# Reshaping an antibody against a Minwuia S4 domain protein

The target was an RNA-binding S4 domain-containing protein from Minwuia, possibly a single domain of it: MTESAIRIDLWLWYARLFKSRSLAAKAVKGTRFRINKRVVTKPSQTIRPGDVLTFPRGDDVCVIEVVQIGARRGPTSEARGLYRDLAAHDAG

The starting binder was an antibody Fv: VH: QVQLQESGPGLVQPSQSLSITCTVSGFSVTRYTDHWVRQSPGKGLEWLGVINSKGASLYNAAFISRLSISKDNSKSQVFFKMNSLQTNDTAIYFCVRVVKGEDKRDYWGQGTLVTVSA VL: DVLMTQTPLSLPVSLGDQASISCRSSQTLDYYDDPDYLEWYLQKPGQSPKLLIYKVSNRASGVPDRFSGSGSGTDFTLKISRVEAADLGVYYCFQLGAPPYTFGGGTKLEIK

This is the structural model for those sequences.
Amino acid sequence: MTESAIRIDLWLWYARLFKSRSLAAKAVKGTRFRINKRVVTKPSQTIRPGDVLTFPRGDDVCVIEVVQIGARRGPTSEARGLYRDLAAHDAG
Amino acid sequence: QVQLQESGPGLVQPSQSLSITCTVSGFSVTRYTDHWVRQSPGKGLEWLGVINSKGASLYNAAFISRLSISKDNSKSQVFFKMNSLQTNDTAIYFCVRVVKGEDKRDYWGQGTLVTVSA
Amino acid sequence: DVLMTQTPLSLPVSLGDQASISCRSSQTLDYYDDPDYLEWYLQKPGQSPKLLIYKVSNRASGVPDRFSGSGSGTDFTLKISRVEAADLGVYYCFQLGAPPYTFGGGTKLEIK
Repeated sequence: MTESAIRIDLWLWYARLFKSRSLAAKAVKGTRFRINKRVVTKPSQTIRPGDVLTFPRGDDVCVIEVVQIGARRGPTSEARGLYRDLAAHDAG
Repeated sequence: QVQLQESGPGLVQPSQSLSITCTVSGFSVTRYTDHWVRQSPGKGLEWLGVINSKGASLYNAAFISRLSISKDNSKSQVFFKMNSLQTNDTAIYFCVRVVKGEDKRDYWGQGTLVTVSA
Repeated sequence: DVLMTQTPLSLPVSLGDQASISCRSSQTLDYYDDPDYLEWYLQKPGQSPKLLIYKVSNRASGVPDRFSGSGSGTDFTLKISRVEAADLGVYYCFQLGAPPYTFGGGTKLEIK
């Protein structure tokens, strides 16, 4: 059973960070997302709860922790429950 | 007043590394990102990468194999390093601070010319 | 990569004219589930670029209301309702909606 892992491109779509899975895949290939300090370029790369993703979003650097892998692209409130935003916090 | 100033080497030989320091003064802000942009006659303006206030950085994929952006918040400095320079890397290099408040505002340094010549 | 095409390359005007500059992307800019990330910059001679418009139509701090932006998807426009001497220079569009982020080639606004 691998239900605790998901492709990054699918998860980004579930989380409503990108408008489509295809666009999420293009972004991963084009910008080299980081997972836990490692650069990744394959949209098929898997992620798990506890992984930290770092990627550009407009003029910001988005830093989020995966909380759940989810099962679908649900409404906004469900999607926001899939991750925790770390970029808005001071380390302190 | 927020001010940014780039300090770089001016002249670099092919295959060498480029290091530029951006010093930021007059700053008292809660949210910002720092970007690096270069401008050349042949390629125009190119976005190179970004670093946030906590030091998380991301790069344009075309440069990721040779580019590093870091910072020292205690000195209010942002560092740009690019390896393996070639003549087509000749450009004016800018650091840019982007601030989000009521409205978006940008602050650009004056830029530093880097010439890559044998 | 997304190619940003600006037209015209050069736009001669008389002071007081309305000016209109077009920016077209080779693909849609709405990657993120956010408003379109399309910006306009002015670079005056001998100066660094300066942000005018962000997210298509929002004026940056201190930018006068004679500057307006519009558009969506792949087609975007910057308008200047009455050109002043301070508006002369090169205008660039910049997209940060579709990584990697790219600038247009520029439109030079100059006196006839």

Every structure and effect described here was predicted, and none rests on a binding measurement. H: and L: mark the antibody's heavy and light chains, and unprefixed residues belong to the target. Numbering runs sequentially along each chain.

The site centred on a turn between two strands, spanning Pro56 to Val61. Its acidic Asp59 and Asp60 met lysines from CDR-H3, while CDR-H2 lay against Thr54, Phe55, Pro56 and Val61. CDR-L1 reached a neighbouring patch around Phe18 and Lys19, bordered by arginines. Each candidate was built from the best design so far, called the parent, and compared with it.

## H:Ile51→Tyr and L:Leu96→Ser

Together, H:Ile51→Tyr and L:Leu96→Ser were predicted to diminish binding sharply. H:Ile51 in CDR-H2 had made no lasting target contact, whereas L:Leu96 in CDR-L3 had rested on Gly58 and Asp59. The candidate could not be placed reliably on the target. Serine may have removed support for the turn, or tyrosine may have crowded its own loop.

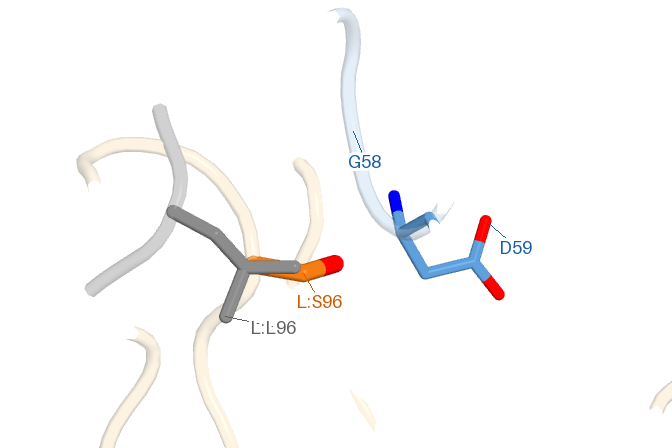
L:Leu96→Ser beside Gly58 and Asp59, with the old side chain gray, the new one orange and target residues blue. The close-ups each come from a single predicted structure, whose polar contacts are dashed; the text goes by what most predictions agree on, which may be fewer bonds.

## H:Tyr59→Phe

H:Tyr59→Phe in CDR-H2 was predicted to be tolerated, without benefit. Tyrosine had only grazed Thr31, and phenylalanine found no consistent partner, so the hydroxyl probably contributed little. Elsewhere, H:Arg31 gained a salt bridge to Asp60 and L:Tyr31 a hydrogen bond to Lys26, but the parent was retained.

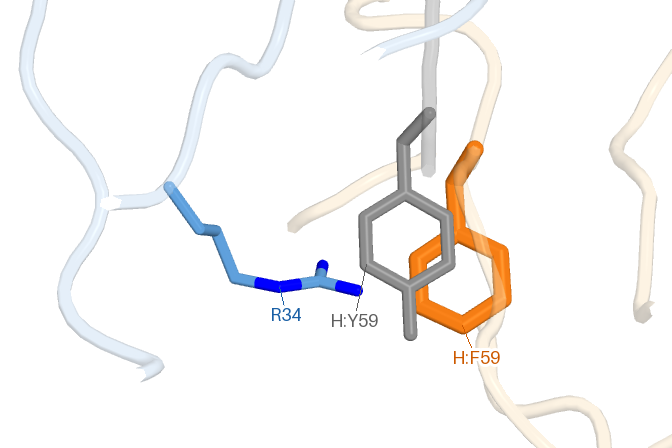
H:Tyr59→Phe, shown with the target's Arg34.

## H:Lys100→Tyr and L:Tyr31→Gln

With H:Lys100→Tyr and L:Tyr31→Gln, the modelled interface deteriorated. In CDR-H3, tyrosine still touched and hydrogen-bonded to Asp59, but could not reproduce lysine's salt bridges to Asp59 and Asp60, although H:Arg31 picked up the latter.

In CDR-L1, L:Tyr31 had leaned on Leu23 and Lys26 and shared a backbone hydrogen bond with Lys19. Glutamine kept none of this, and the backbone bond between L:Asp33 and Leu17 also disappeared. Either replacement could have caused the decline.

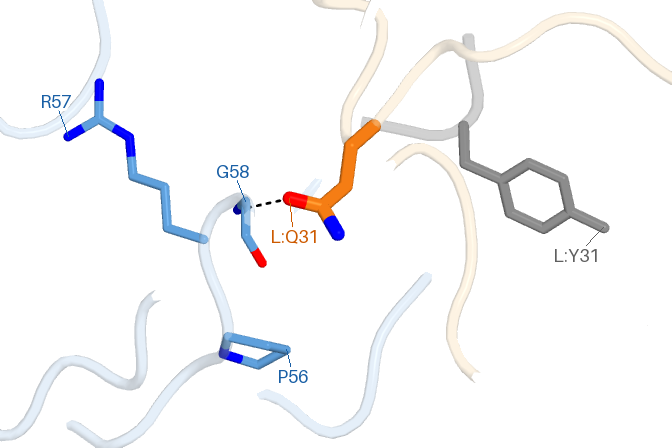
L:Tyr31→Gln with Pro56, Arg57 and Gly58, the old binder superimposed on the new pose.

## L:Tyr31→Asp

L:Tyr31→Asp alone produced a large predicted loss. No trustworthy pose emerged to show what became of the contacts with Lys19, Leu23 and Lys26. An acid might seem a natural partner for those lysines, but this position probably needed nonpolar surface, which the short, charged aspartate could not supply.

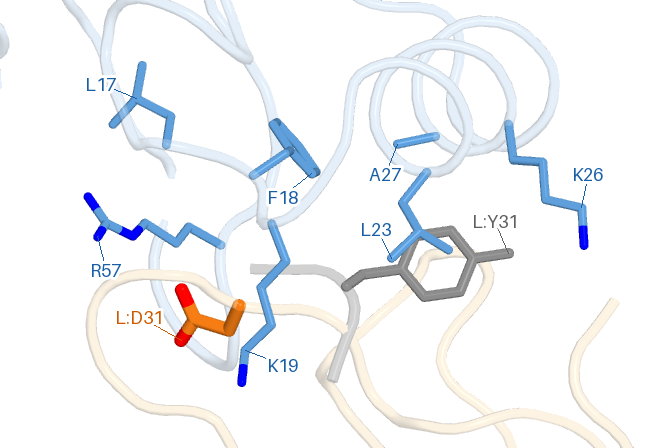
L:Tyr31→Asp laid onto the earlier design's pose, near Phe18, Lys19, Leu23, Lys26 and Ala27.

## L:Tyr101→Gly

Predicted binding was essentially unchanged by L:Tyr101→Gly in CDR-L3. The ring had covered Pro56 and Gly58, with a hydrogen bond to the Gly58 backbone. Glycine gave up these contacts, and H:His35 lost its hold on Asp59. L:Tyr32 switched its hydrogen bond from the backbone of Pro56 to that of Gly58, which may have compensated. The replacement was not kept.

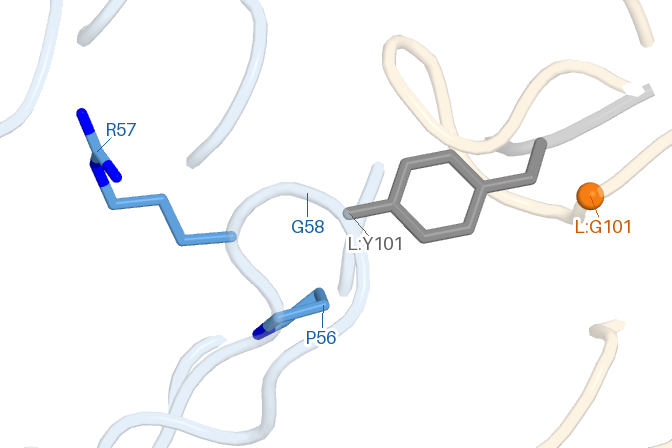
L:Tyr101→Gly next to Pro56, Arg57 and Gly58.

## H:Asn52→Trp and H:Lys100→Arg

Combining H:Asn52→Trp with H:Lys100→Arg was predicted to be severely damaging. H:Asn52 in CDR-H2 had sat against Val61, and H:Lys100 had paired with both aspartates of the turn. The candidate's placement was too uncertain to read new contacts. Because arginine preserves the charge, crowding by tryptophan is a plausible explanation, but neither replacement was tested alone.

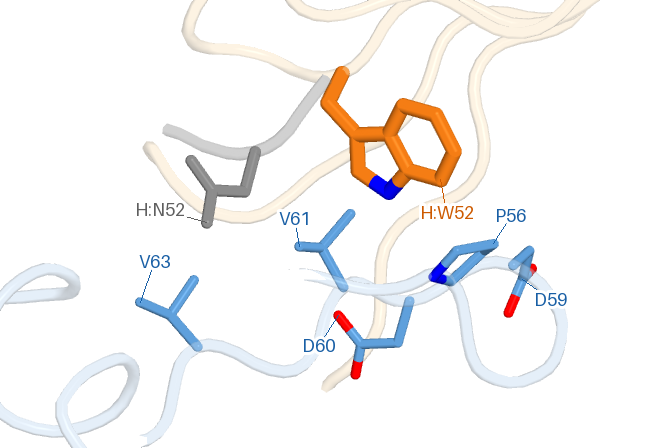
H:Asn52→Trp with Pro56, Asp59, Asp60, Val61 and Val63.

## L:Leu96→Ile and L:Pro99→Ile

The CDR-L3 replacements L:Leu96→Ile and L:Pro99→Ile were predicted to destabilize the complex greatly. Leucine had supported Gly58 and Asp59, while proline had merely brushed Thr31. No dependable binding geometry remained. Isoleucine branches closer to the backbone than leucine and lacks proline's constraining ring, so either change might have reshaped the loop.

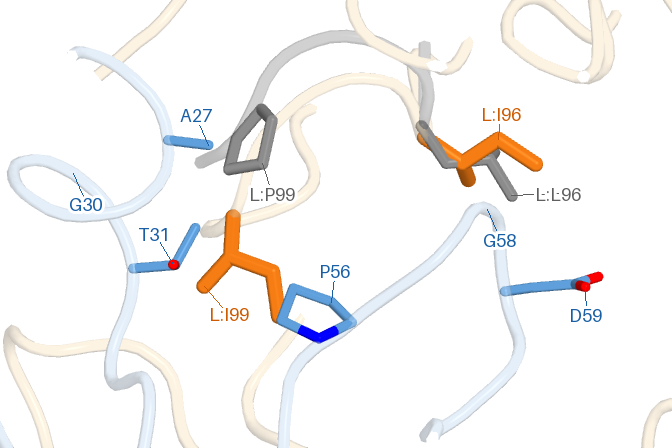
L:Pro99→Ile and L:Leu96→Ile with Ala27, Thr31, Pro56, Gly58 and Asp59.

## H:Ala56→Gly

A steep predicted loss followed H:Ala56→Gly in CDR-H2. Alanine had made only glancing contact with Arg34, Thr54, Val61 and Val63, and the glycine candidate could not be positioned with confidence. Such faint contacts hardly explain the size of the effect. Glycine's flexibility may have unsettled the loop.

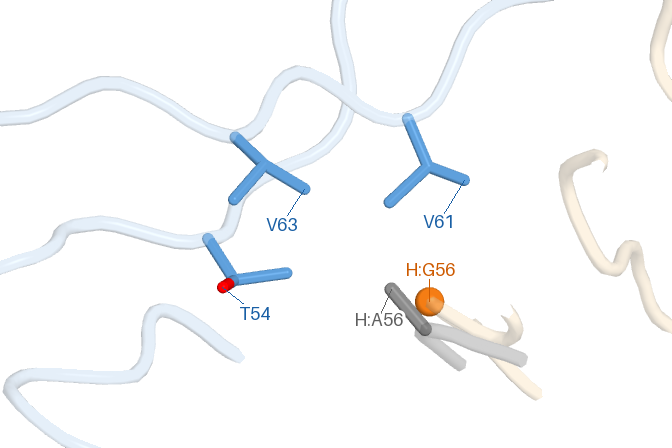
H:Ala56→Gly near Thr54, Val61 and Val63.

## H:Leu58→Phe

H:Leu58→Phe in CDR-H2 was predicted to boost binding, and this candidate replaced the starting design as the parent. Leucine had contacted Thr54, Phe55, Pro56 and Val61. Phenylalanine kept Pro56 and reached toward Thr31 and Arg32. Its broad ring probably suited a surface formed by proline, threonine and the hydrocarbon stem of arginine. The gain came despite the loss of the backbone bond between L:Asp33 and Leu17.

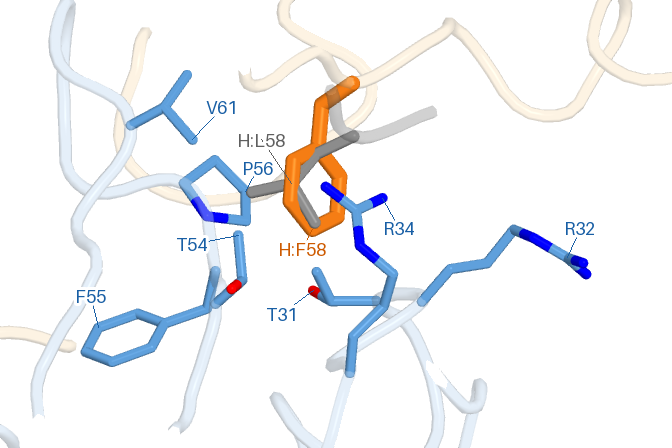
H:Leu58→Phe among Thr31, Arg32, Arg34, Thr54, Phe55, Pro56 and Val61.

## L:Tyr31→Met

With L:Tyr31→Met, the modelled interface improved, and the replacement was carried forward. In the parent, this CDR-L1 tyrosine lay against Phe18, Leu23 and Ala27. Methionine retained Phe18, Ala27 and the backbone bond to Lys19. Nearby, L:Asp33 recovered its backbone bond to Leu17 and settled against Phe18.

A flexible, nonpolar side chain may have filled the patch while letting the loop sit better. That reading also fits the poorer results of the aspartate and glutamine candidates.

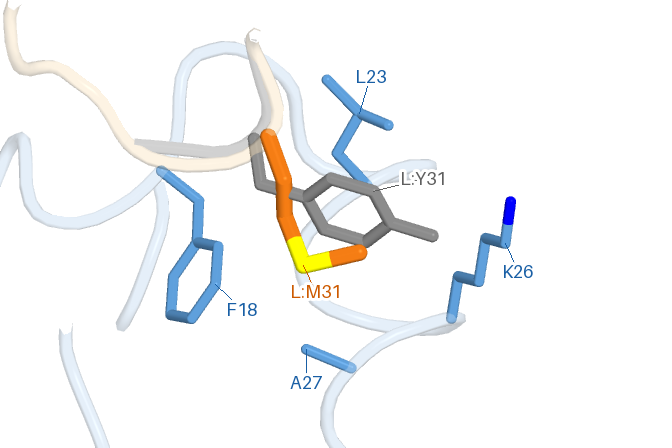
L:Tyr31→Met with Phe18, Leu23, Lys26 and Ala27.

## H:Ser53→Asn

H:Ser53→Asn in CDR-H2 was predicted to be neutral, so the parent stood. Serine had touched and hydrogen-bonded to His89, whereas asparagine only skimmed Ala87 and His89. H:Thr30 also lost contact with His89, suggesting that this histidine near the target's C terminus mattered little.

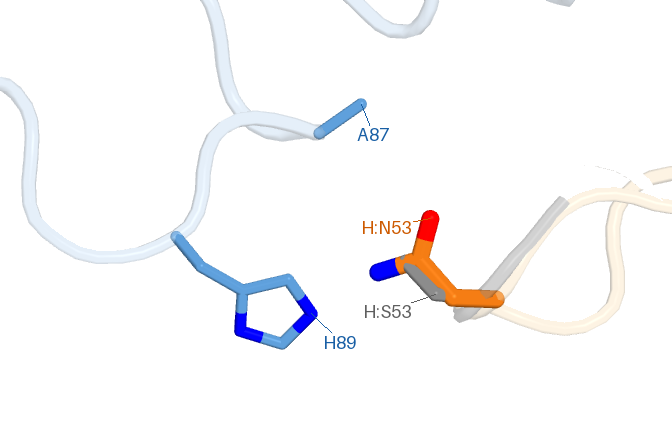
H:Ser53→Asn beside Ala87 and His89.

## L:Tyr101→His

L:Tyr101→His was predicted to be tolerated but brought no advantage and was set aside. Histidine preserved the hydrogen bond from CDR-L3 to the Gly58 backbone while giving up the packing there, and H:Lys104 lost its packing against Asp59. Together with the glycine result, this suggested that tyrosine was dispensable here.

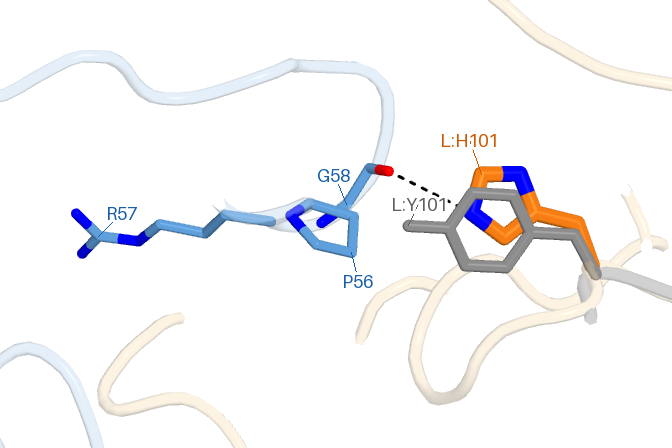
L:Tyr101→His alongside Pro56, Arg57 and Gly58.

## L:Asp30→Lys

The charge reversal L:Asp30→Lys in CDR-L1 left predicted binding about the same and was not adopted. Both side chains rested against Lys19, and the L:Asp34 backbone gained a hydrogen bond to that residue. The starting design's salt bridge from L:Asp30 to Lys19 was already absent in the parent, which may explain the indifference to charge.

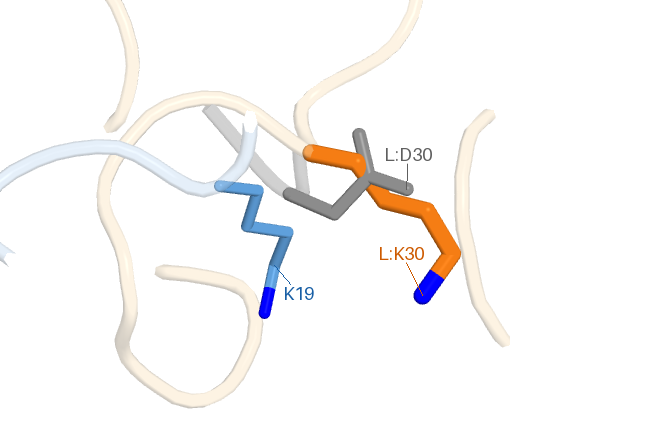
L:Asp30→Lys next to the target's Lys19.

## H:Ser53→Asn and H:Lys54→Ile

Pairing H:Ser53→Asn with H:Lys54→Ile in CDR-H2 gave a predicted gain, and both entered the parent. Position 53 exchanged its hydrogen bond to His89 for one to the Ala87 backbone. Where lysine had lain against Ala87 and His89, isoleucine contacted Val63 and Ala87, a natural match for a branched hydrocarbon.

Since asparagine alone had been neutral, the gain appeared to require isoleucine. Whether it also needed the asparagine remained untested.

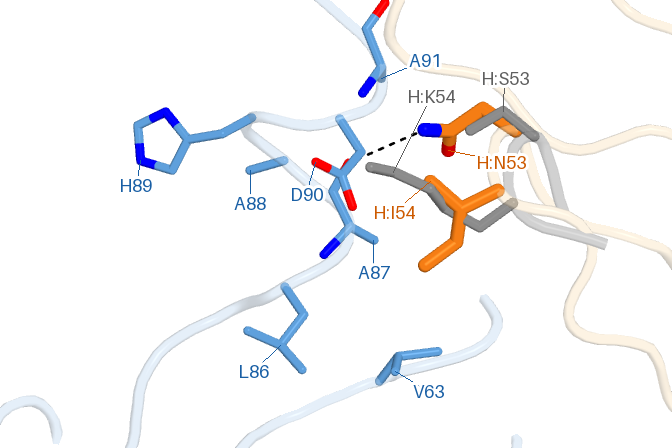
H:Lys54→Ile and H:Ser53→Asn with Val63, Leu86, Ala87 and His89.

## H:Phe58→Ala and L:Asp34→Arg

H:Phe58→Ala with L:Asp34→Arg was predicted to diminish binding drastically. In this parent, the CDR-H2 phenylalanine spanned Arg32, Arg34, Thr54, Phe55, Pro56 and Val61, of which alanine reached only Pro56. In CDR-L1, a salt bridge to Arg57 gave way to a marginal contact between like charges.

H:Val98 also lost its packing against Asp59, as did L:Tyr32 against Pro56, although L:Pro99 gained contact with Thr31. Both the missing ring and the reversed charge could have contributed.

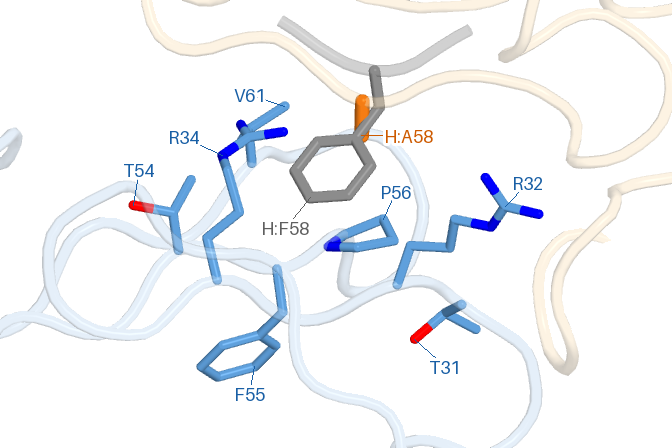
H:Phe58→Ala with Arg32, Arg34, Thr54, Phe55, Pro56 and Val61.

## The resulting design

The best design carried H:Ser53→Asn, H:Lys54→Ile, H:Leu58→Phe and L:Tyr31→Met. It showed a large predicted gain over the start, and its interface was modelled with confidence.

Its sequence was: VH: QVQLQESGPGLVQPSQSLSITCTVSGFSVTRYTDHWVRQSPGKGLEWLGVINNIGASFYNAAFISRLSISKDNSKSQVFFKMNSLQTNDTAIYFCVRVVKGEDKRDYWGQGTLVTVSA VL: DVLMTQTPLSLPVSLGDQASISCRSSQTLDMYDDPDYLEWYLQKPGQSPKLLIYKVSNRASGVPDRFSGSGSGTDFTLKISRVEAADLGVYYCFQLGAPPYTFGGGTKLEIK

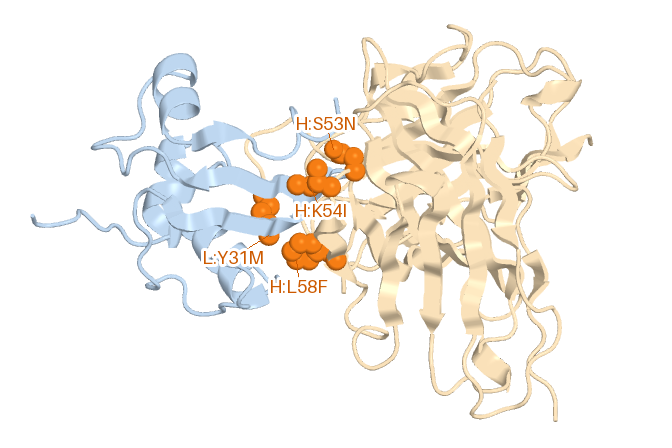
The whole final complex, with the target pale blue, the binder pale orange and side chains that differ from the start as orange spheres.

## What this target wants from a binder

The predictions favored well-fitted nonpolar side chains around a polar centre. These were an aromatic ring at H:58 over the Pro56 surface, methionine at L:31 against Phe18 and Ala27, and isoleucine at H:54 against Val63 and Ala87, accompanied by H:Asn53.

The best model also kept complementary charges. H:Lys100 and H:Lys104 met the acidic turn, L:Asp33 paired with Arg16 and Arg73, and L:Asp34 paired with Arg57. H:Thr33, H:His35 and H:Asn52 hydrogen-bonded to the target's backbone, while L:Leu96 supported Gly58 and Asp59. None of these was changed alone, so their individual importance is inferred.

H:59, L:30 and L:101 tolerated the replacements tried. The predictions argued against aspartate at L:31 and glycine at H:56. With less certainty, because the changes came in pairs, they also disfavored bulky rings at H:51 or H:52, replacing H:Lys100, L:Leu96 or L:Pro99, glutamine at L:31, a small residue at H:58 and a positive charge at L:34.